# A nanobody against a Listeria grayi acetyltransferase

An isoleucine on one helix of this GNAT-family acetyltransferase from Listeria grayi lies against both the framework and the CDR2 loop of a designed nanobody. Every structure and every change in binding described here is a computer prediction, untested at the bench.

Target, possibly a single domain: MEFREAANKIYVVNDSGETIGTASLSFPKPDIFTIDSVVVVEAARGRGLAAKLVELSVIRAIREEKKIVPVCSYAVAQFEKRTDYQLVEAAHL

Starting nanobody: QVQLQESGGGLVQAGGSLRLSCAASGNTVSIKHYGWYRQAPGKEREFVAAILRQGLTAYADSVKGRFTISRDNAKNTVYLQMNSLKPEDTAVYYCASLLRDYWGQGTQVTVSS

Predicted complex (target, then binder):
Amino acid sequence: MEFREAANKIYVVNDSGETIGTASLSFPKPDIFTIDSVVVVEAARGRGLAAKLVELSVIRAIREEKKIVPVCSYAVAQFEKRTDYQLVEAAHL
Amino acid sequence: QVQLQESGGGLVQAGGSLRLSCAASGNTVSIKHYGWYRQAPGKEREFVAAILRQGLTAYADSVKGRFTISRDNAKNTVYLQMNSLKPEDTAVYYCASLLRDYWGQGTQVTVSS
């Protein structure tokens, strides 16, 4: 199981290279991105992958010196739960 | 006001290790999250590593797997353990708050081949 980054997503693949979870991102401004969806295939749920995808999005924002607007309900809930994520949270575009 | 003071820099051969320290003094409760940045001659400053109050860490791709950031909250000190050093790591290393409102003076790291 391996986490990977692409321009507009962070995703996880199984040992066969199949994508089993994705955080989809949009970059509407140079210094802000949004987390638009976090999806984990049913067979892979309950393993903390969705929370890890949000965490990796926060790590990406720190590394790239950007802010995040959490859009999807799962990401919003994670940002409410994890007070450290407020470092990179933007309220609006 | 807060002061950040780096130490532990020096000259080291490629493949070697150094541990940098960043001591915070003054109103240290105002700083929750710390970062290390570096600047080589003729280049722009670049992000190296960060550590959040609750322990989340982030690393630049160029140092991931070789550098480890850590913190000792009782001592108000942040560390950067640098292993497997390369000549490309030669730079002045700065400790800073992640909001970038406080910066140290920098410590020189020179990696010789």
């Amino acid at each position: 199981m391996e986490f990977r980054e692409a321009a507009n997503k962070i995703y996880v693949v199984n040992d066969s290279g199949e994508t089993i979870g994705t955080a989809s991102l949009s970059f509407p401004k140079p210094d802000i991105f949004t987390i638009d969806s976090v999806v984990v295939v049913e067979a892979a749920r309950g393993r903390g992958l969705a929370a890890k995808l949000v965490e990796l999005s926060v790590i990406r924002a720190i590394r790239e010196e950007k802010k995040i607007v959490p859009v999807c309900s799962y990401a919003v809930a994670q940002f409410e739960k994890r007070t450290d994520y407020q470092l990179v949270e933007a309220a609006h575009l | 006001q807060v002061q950040l003071q780096e130490s532990g820099g020096g000259l080291v051969q490629a493949g070697g290790s150094l541990r940098l320290s960043c001591a915070a003094s003054g109103n240290t409760v105002s700083i929750k999250h710390y970062g290390w940045y570096r600047q080589a001659p003729g280049k722009e400053r670049e992000f190296v590593a960060a550590i959040l109050r609750q322990g989340l860490t982030a690393y630049a791709d160029s140092v991931k797997g070789r550098f480890t950031i850590s913190r000792d909250n009782a001592k108000n000190t942040v560390y950067l353990q640098m292993n497997s050093l390369k000549p490309e790591d030669t730079a002045v290393y700065y400790c800073a708050s992640l909001l970038r409102d406080y910066w140290g003076q920098g410590t020189q790291v020179t990696v010789s081949s």

Numbering runs sequentially along each chain and follows no antibody scheme. Residues belong to the nanobody unless marked as the target's.

The isoleucine is target I62. Initially F47, L52 and A58 touch it, H33 and L98 rest on target L87, and R53 forms a salt bridge with target D84. The starting design is the current lead until a mutant outperforms it.

## The face around target D84 and L87

Problem. What do K32→L in CDR1 and Q54→Y in CDR2 do together?

Solution. The modelled interface improves, and both changes carry forward. Y54 still packs against target D84 but gives up glutamine's hydrogen bonds to target T83 and D84. Position 32 has no steady contact either way. L99 gains target L87, while R45 and R100 lose their salt bridges to target E65. Added nonpolar packing may outweigh the polar losses.

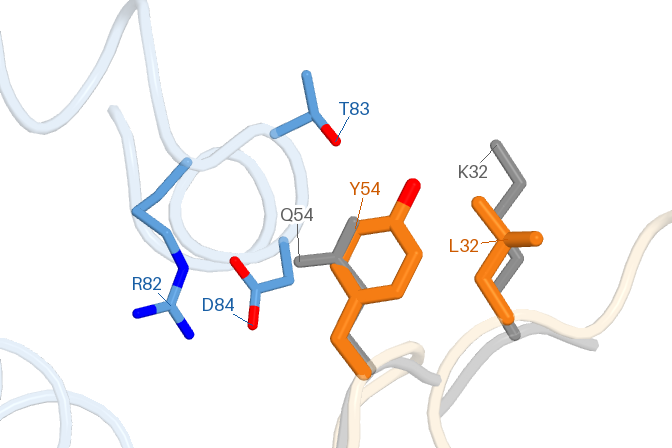
Q54→Y and K32→L are shown with target R82, T83 and D84, with old side chains gray, new ones orange and target residues blue. In every panel, a dashed line is a polar contact in that particular model; a bond that most other predictions lack is treated as absent in the text.

Problem. How does the current lead respond to H33→L, L52→F and, in CDR3, L98→N?

Solution. Again the modelled interface improves, and all three stay. L33 trades target D84 for I62, F52 trades target L87 for I59, and both it and L33 plausibly suit these greasy isoleucines. N98 keeps leucine's contact with target L87. L32 now reaches target T83 and D84, and F47 gains a backbone hydrogen bond to target E65. In this lead, Y54 hydrogen-bonds to target E55 and R100 again pairs with target E65.

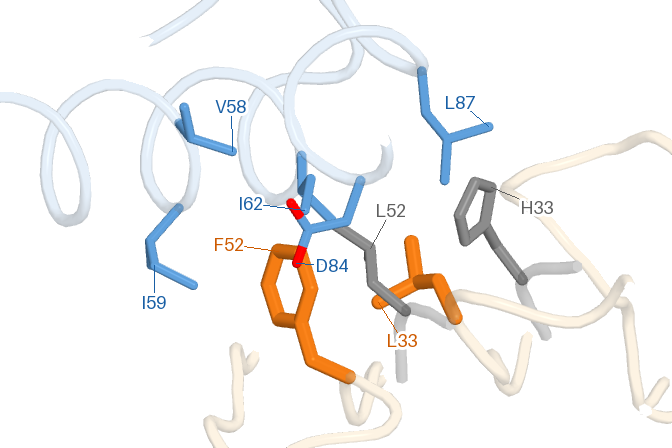
L52→F and H33→L appear with target I59, I62, D84 and L87.

## CDR2 and the helix bearing target E55 and I59

Problem. What follows from Y34→T in CDR1, L56→T in CDR2 and R100→K in CDR3?

Solution. The modelled interface deteriorates sharply. T56 keeps leucine's packing on target E55 and I59 and adds a hydrogen bond to target E55, which Y54 stops touching. K100 preserves the salt bridge, and position 34 has no steady contact before or after. These modest shifts do not explain so large a loss.

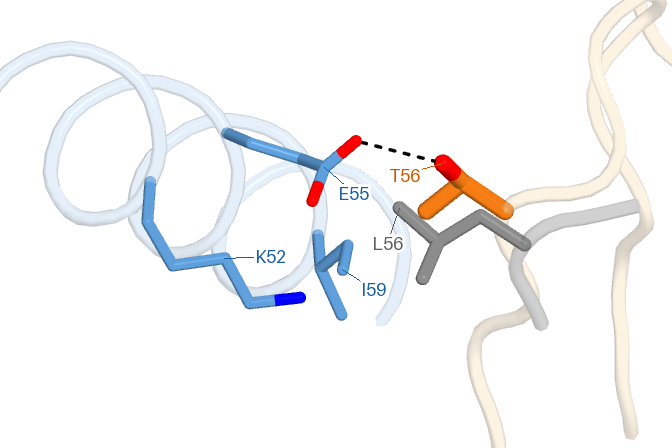
L56→T is drawn with target E55 and I59.

Problem. What happens with L56→R and A58→M?

Solution. A steep deterioration leaves the modelled interface without a reliable arrangement. Both original residues lie against target I59, and L56 also touches target E55. The longer replacements may crowd this helix.

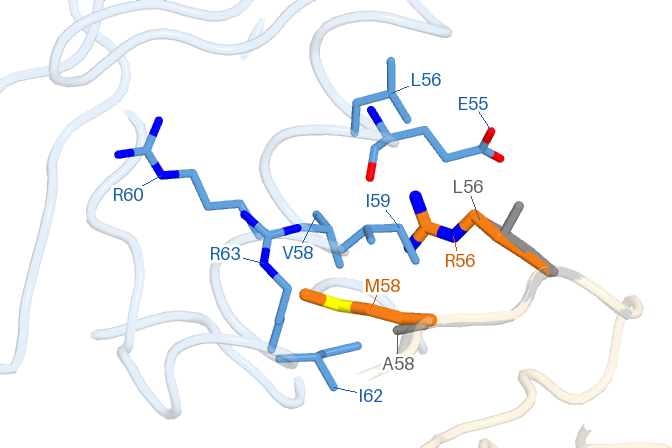
L56→R and A58→M are overlaid on the earlier pose beside target E55, I59 and I62.

Problem. How do L33→P and Y54→S fare?

Solution. The modelled interface deteriorates badly, and the nanobody cannot be placed with confidence. In the current lead, L33 touches target I62 and L87, and Y54 bonds to target E55. Serine has less reach, and proline may distort CDR1, but their effects cannot be separated.

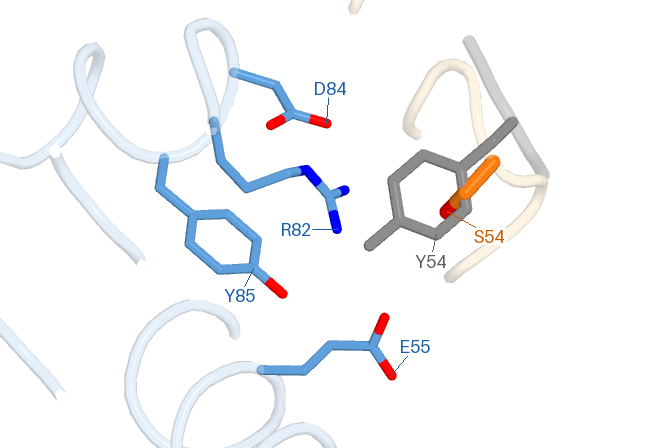
Y54→S is laid onto the earlier pose near target E55, R82 and D84.

Problem. What is the effect of A58→V with D101→R in CDR3?

Solution. This pair improves the modelled interface and joins the current lead. Alanine touches only target I59, whereas V58 also reaches target I62 and R63, although F52 loses target I59. A compact branched side chain seems to fill the space well. Position 101 has no steady contact with either charge, but an indirect contribution remains possible.

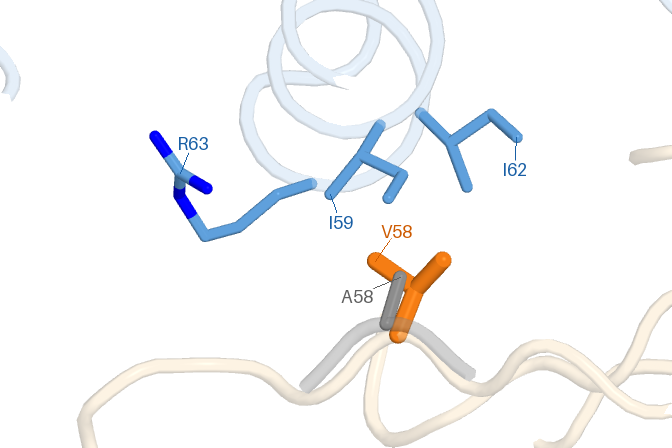
A58→V is shown against target I59, I62 and R63.

Problem. What comes of A50→E and L56→R, both in CDR2?

Solution. The modelled interface deteriorates severely, with no dependable binding geometry. A50 only grazes target I62, so glutamate may force a charge against a nonpolar surface. Arginine again replaces the leucine on target E55 and I59, and any attraction to target E55 is evidently insufficient here.

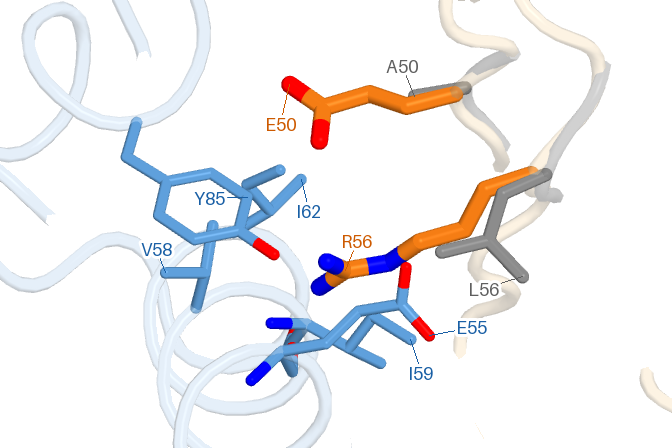
L56→R and A50→E are superimposed on the earlier pose with target E55, I59 and I62.

Problem. Where do F52→D, Y54→F and L56→V take the design?

Solution. The result is a far poorer modelled interface and an uncertain placement. Aspartate replaces a ring that packs on target I62 and D84, so it could both lose packing and repel the target's acid. F54 lacks the hydroxyl for bonding to target E55, and V56 is shorter than leucine. None is tested alone.

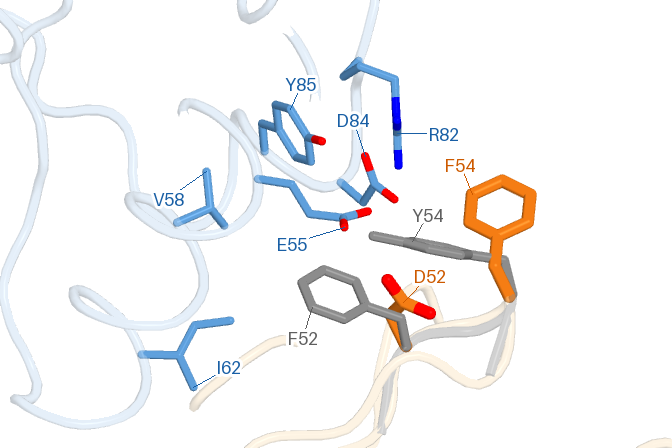
Y54→F and F52→D are laid over the earlier pose with target E55, I62 and D84.

## The surface between target I62 and L87

Problem. What do L33→I and, in CDR2, Y59→F change?

Solution. The modelled interface holds about level, so the current lead stays. I33 packs on target L87 as leucine does, and either ring at 59 merely brushes target R63. Both changes preserve approximate size and the existing contacts.

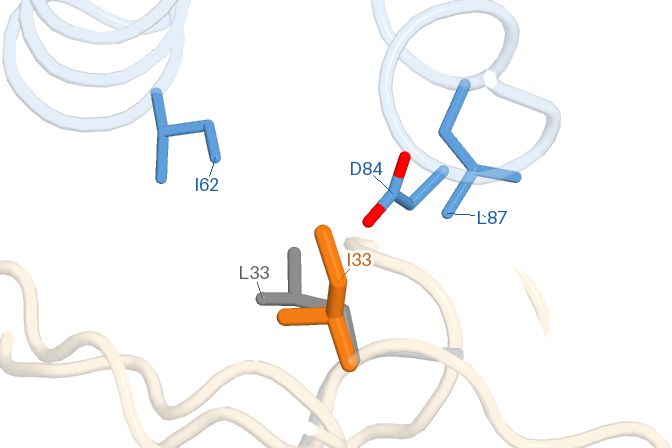
L33→I appears with target I62, D84 and L87.

Problem. How does a mutant with L33→K and F52→Y compare?

Solution. Its modelled interface deteriorates greatly, and no convincing pose emerges. Lysine brings a charge to the position facing target L87, while tyrosine adds a hydroxyl to the ring against target I62 and D84. Either polar group could be costly to bury.

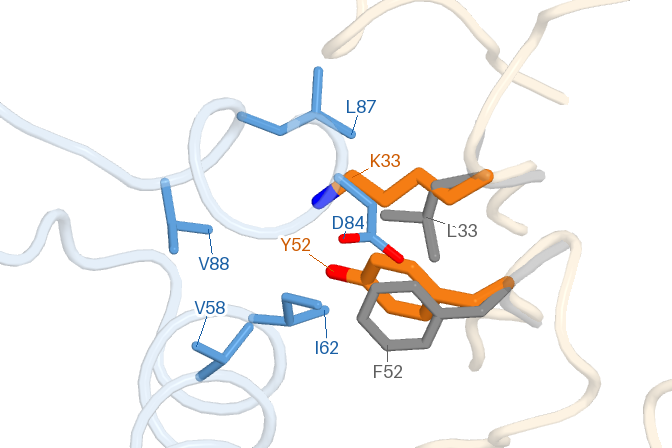
F52→Y and L33→K are overlaid on the earlier pose near target I62, D84 and L87.

Problem. What results from L32→S and N98→H?

Solution. A large deterioration of the modelled interface follows, leaving the docking in doubt. Serine probably cannot reproduce the packing of L32 on target T83 and D84. Histidine may fit target L87 less well than asparagine, though size alone is a weak explanation, since leucine also packs there.

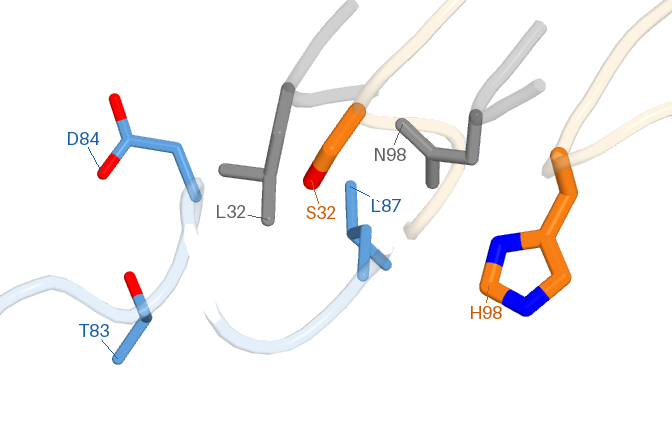
L32→S and N98→H are drawn with target T83, D84 and L87.

## The flanks at target R63 and R82

Problem. What do Y54→K, V58→L and Y59→E produce?

Solution. The modelled interface deteriorates heavily. K54 loses the hydrogen bond to target E55 and sits near the likewise positive target R82. L58 keeps valine's partners, and E59 still only skims target R63. Repulsion is a plausible cause, though it is not isolated.

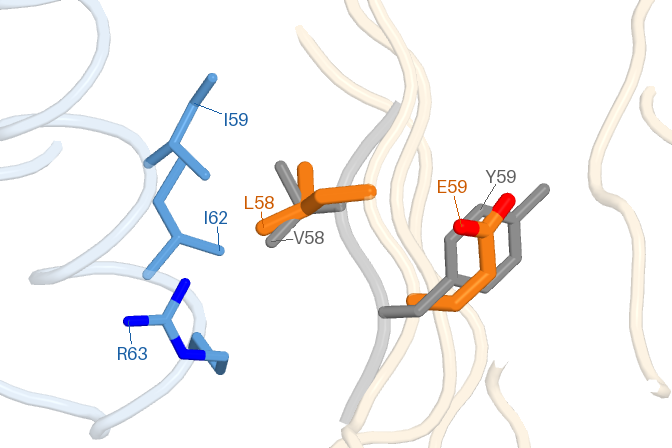
V58→L and Y59→E are shown beside target I59, I62 and R63.

Problem. What about Y54→G with L56→T?

Solution. The modelled interface is essentially unchanged, and neither change is kept. G54 has no steady contact, and T56 retains target I59 but not E55. Contact with target E55 thus appears dispensable, which suggests that the earlier setbacks involving T56, S54 or F54 reflect more than losing it.

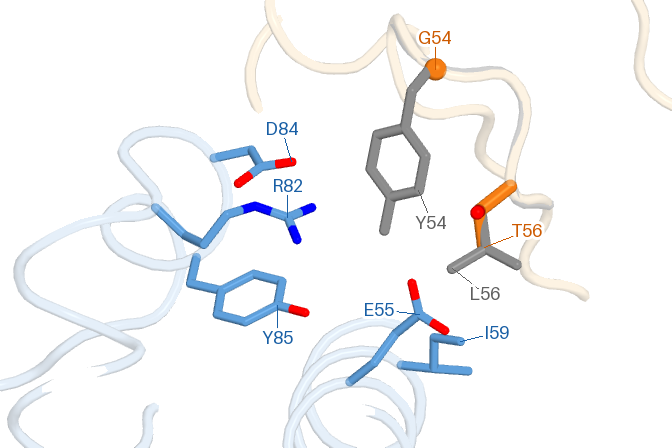
L56→T and Y54→G appear with target E55, I59 and R82.

## The nonpolar contacts of the CDR loops

Problem. How do L32→Y and V58→M perform?

Solution. They make the modelled interface much worse, with no trustworthy pose. Tyrosine is bulkier than the leucine on target T83 and D84, and methionine longer than the valine on target I59, I62 and R63. Both mutants containing M58 fare poorly, which is consistent with crowding.

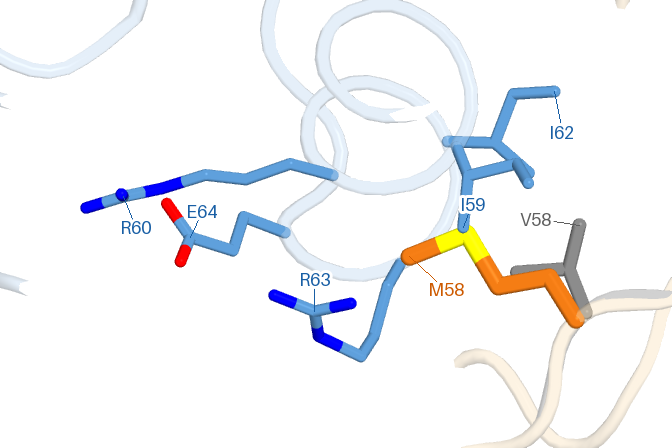
V58→M is laid onto the earlier pose with target I59, I62 and R63.

Problem. What is the outcome of L33→V and, in CDR3, L99→F?

Solution. The modelled interface deteriorates drastically, and the orientation becomes uncertain. Valine may fall short of target L87, while phenylalanine may overfill the space L99 occupies against target I62 and L87. Staying hydrophobic is apparently not enough.

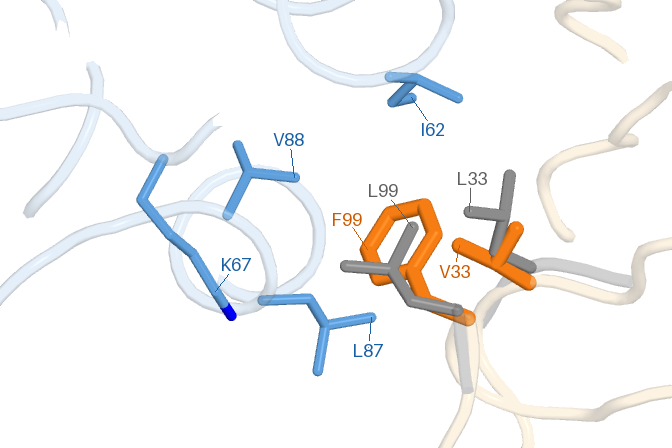
L99→F and L33→V are drawn with target I62, K67 and L87.

Problem. What do L33→Y, V58→E and R100→Y do in combination?

Solution. The modelled interface suffers a major deterioration and has no settled arrangement. Y33 adds bulk at target L87, E58 brings charge toward target I59 and I62, and Y100 cannot form arginine's salt bridge to target E65. Any of these could contribute.

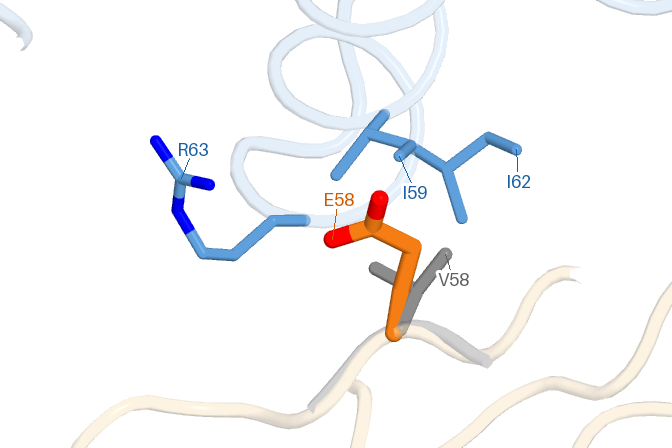
V58→E is superimposed on the earlier pose near target I59, I62 and R63.

## The whole interface

The best design carries K32→L, H33→L, L52→F, Q54→Y, A58→V, L98→N and D101→R. Its modelled interface is confidently predicted and greatly improved over the start.

Final nanobody: QVQLQESGGGLVQAGGSLRLSCAASGNTVSILLYGWYRQAPGKEREFVAAIFRYGLTVYADSVKGRFTISRDNAKNTVYLQMNSLKPEDTAVYYCASNLRRYWGQGTQVTVSS

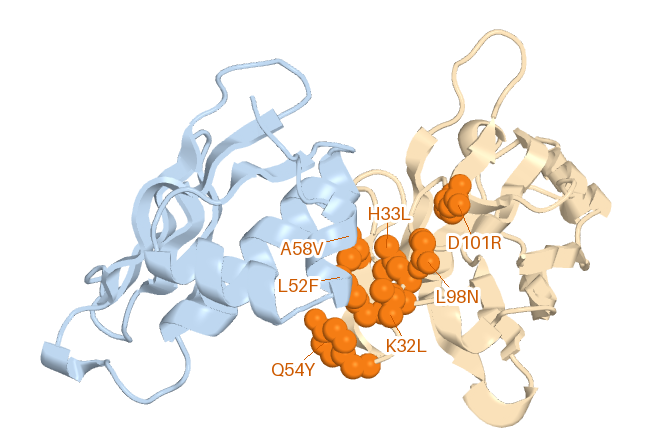
The final complex has the target in pale blue, the nanobody in pale orange and the changed side chains as orange spheres.

The predictions favor closely fitted nonpolar cover for target I59, I62 and L87. That means phenylalanine at 47 and 52, valine at 58, leucine or isoleucine at 33, and leucine at 99 and 56, where threonine can also be tolerated. L32 covers target T83 and D84, and N98 adjoins target L87. At the rim, R100 pairs with target E65, while the bond from Y54 to target E55 seems optional.

Because every mutant combines changes, the cautions are inferences. The predictions disfavor charge at 33, 50, 52, 56 and 58, lysine at 54 near target R82, and extra bulk at 32, 33, 58 and 99. They favor side chains that match the available space as well as its chemistry.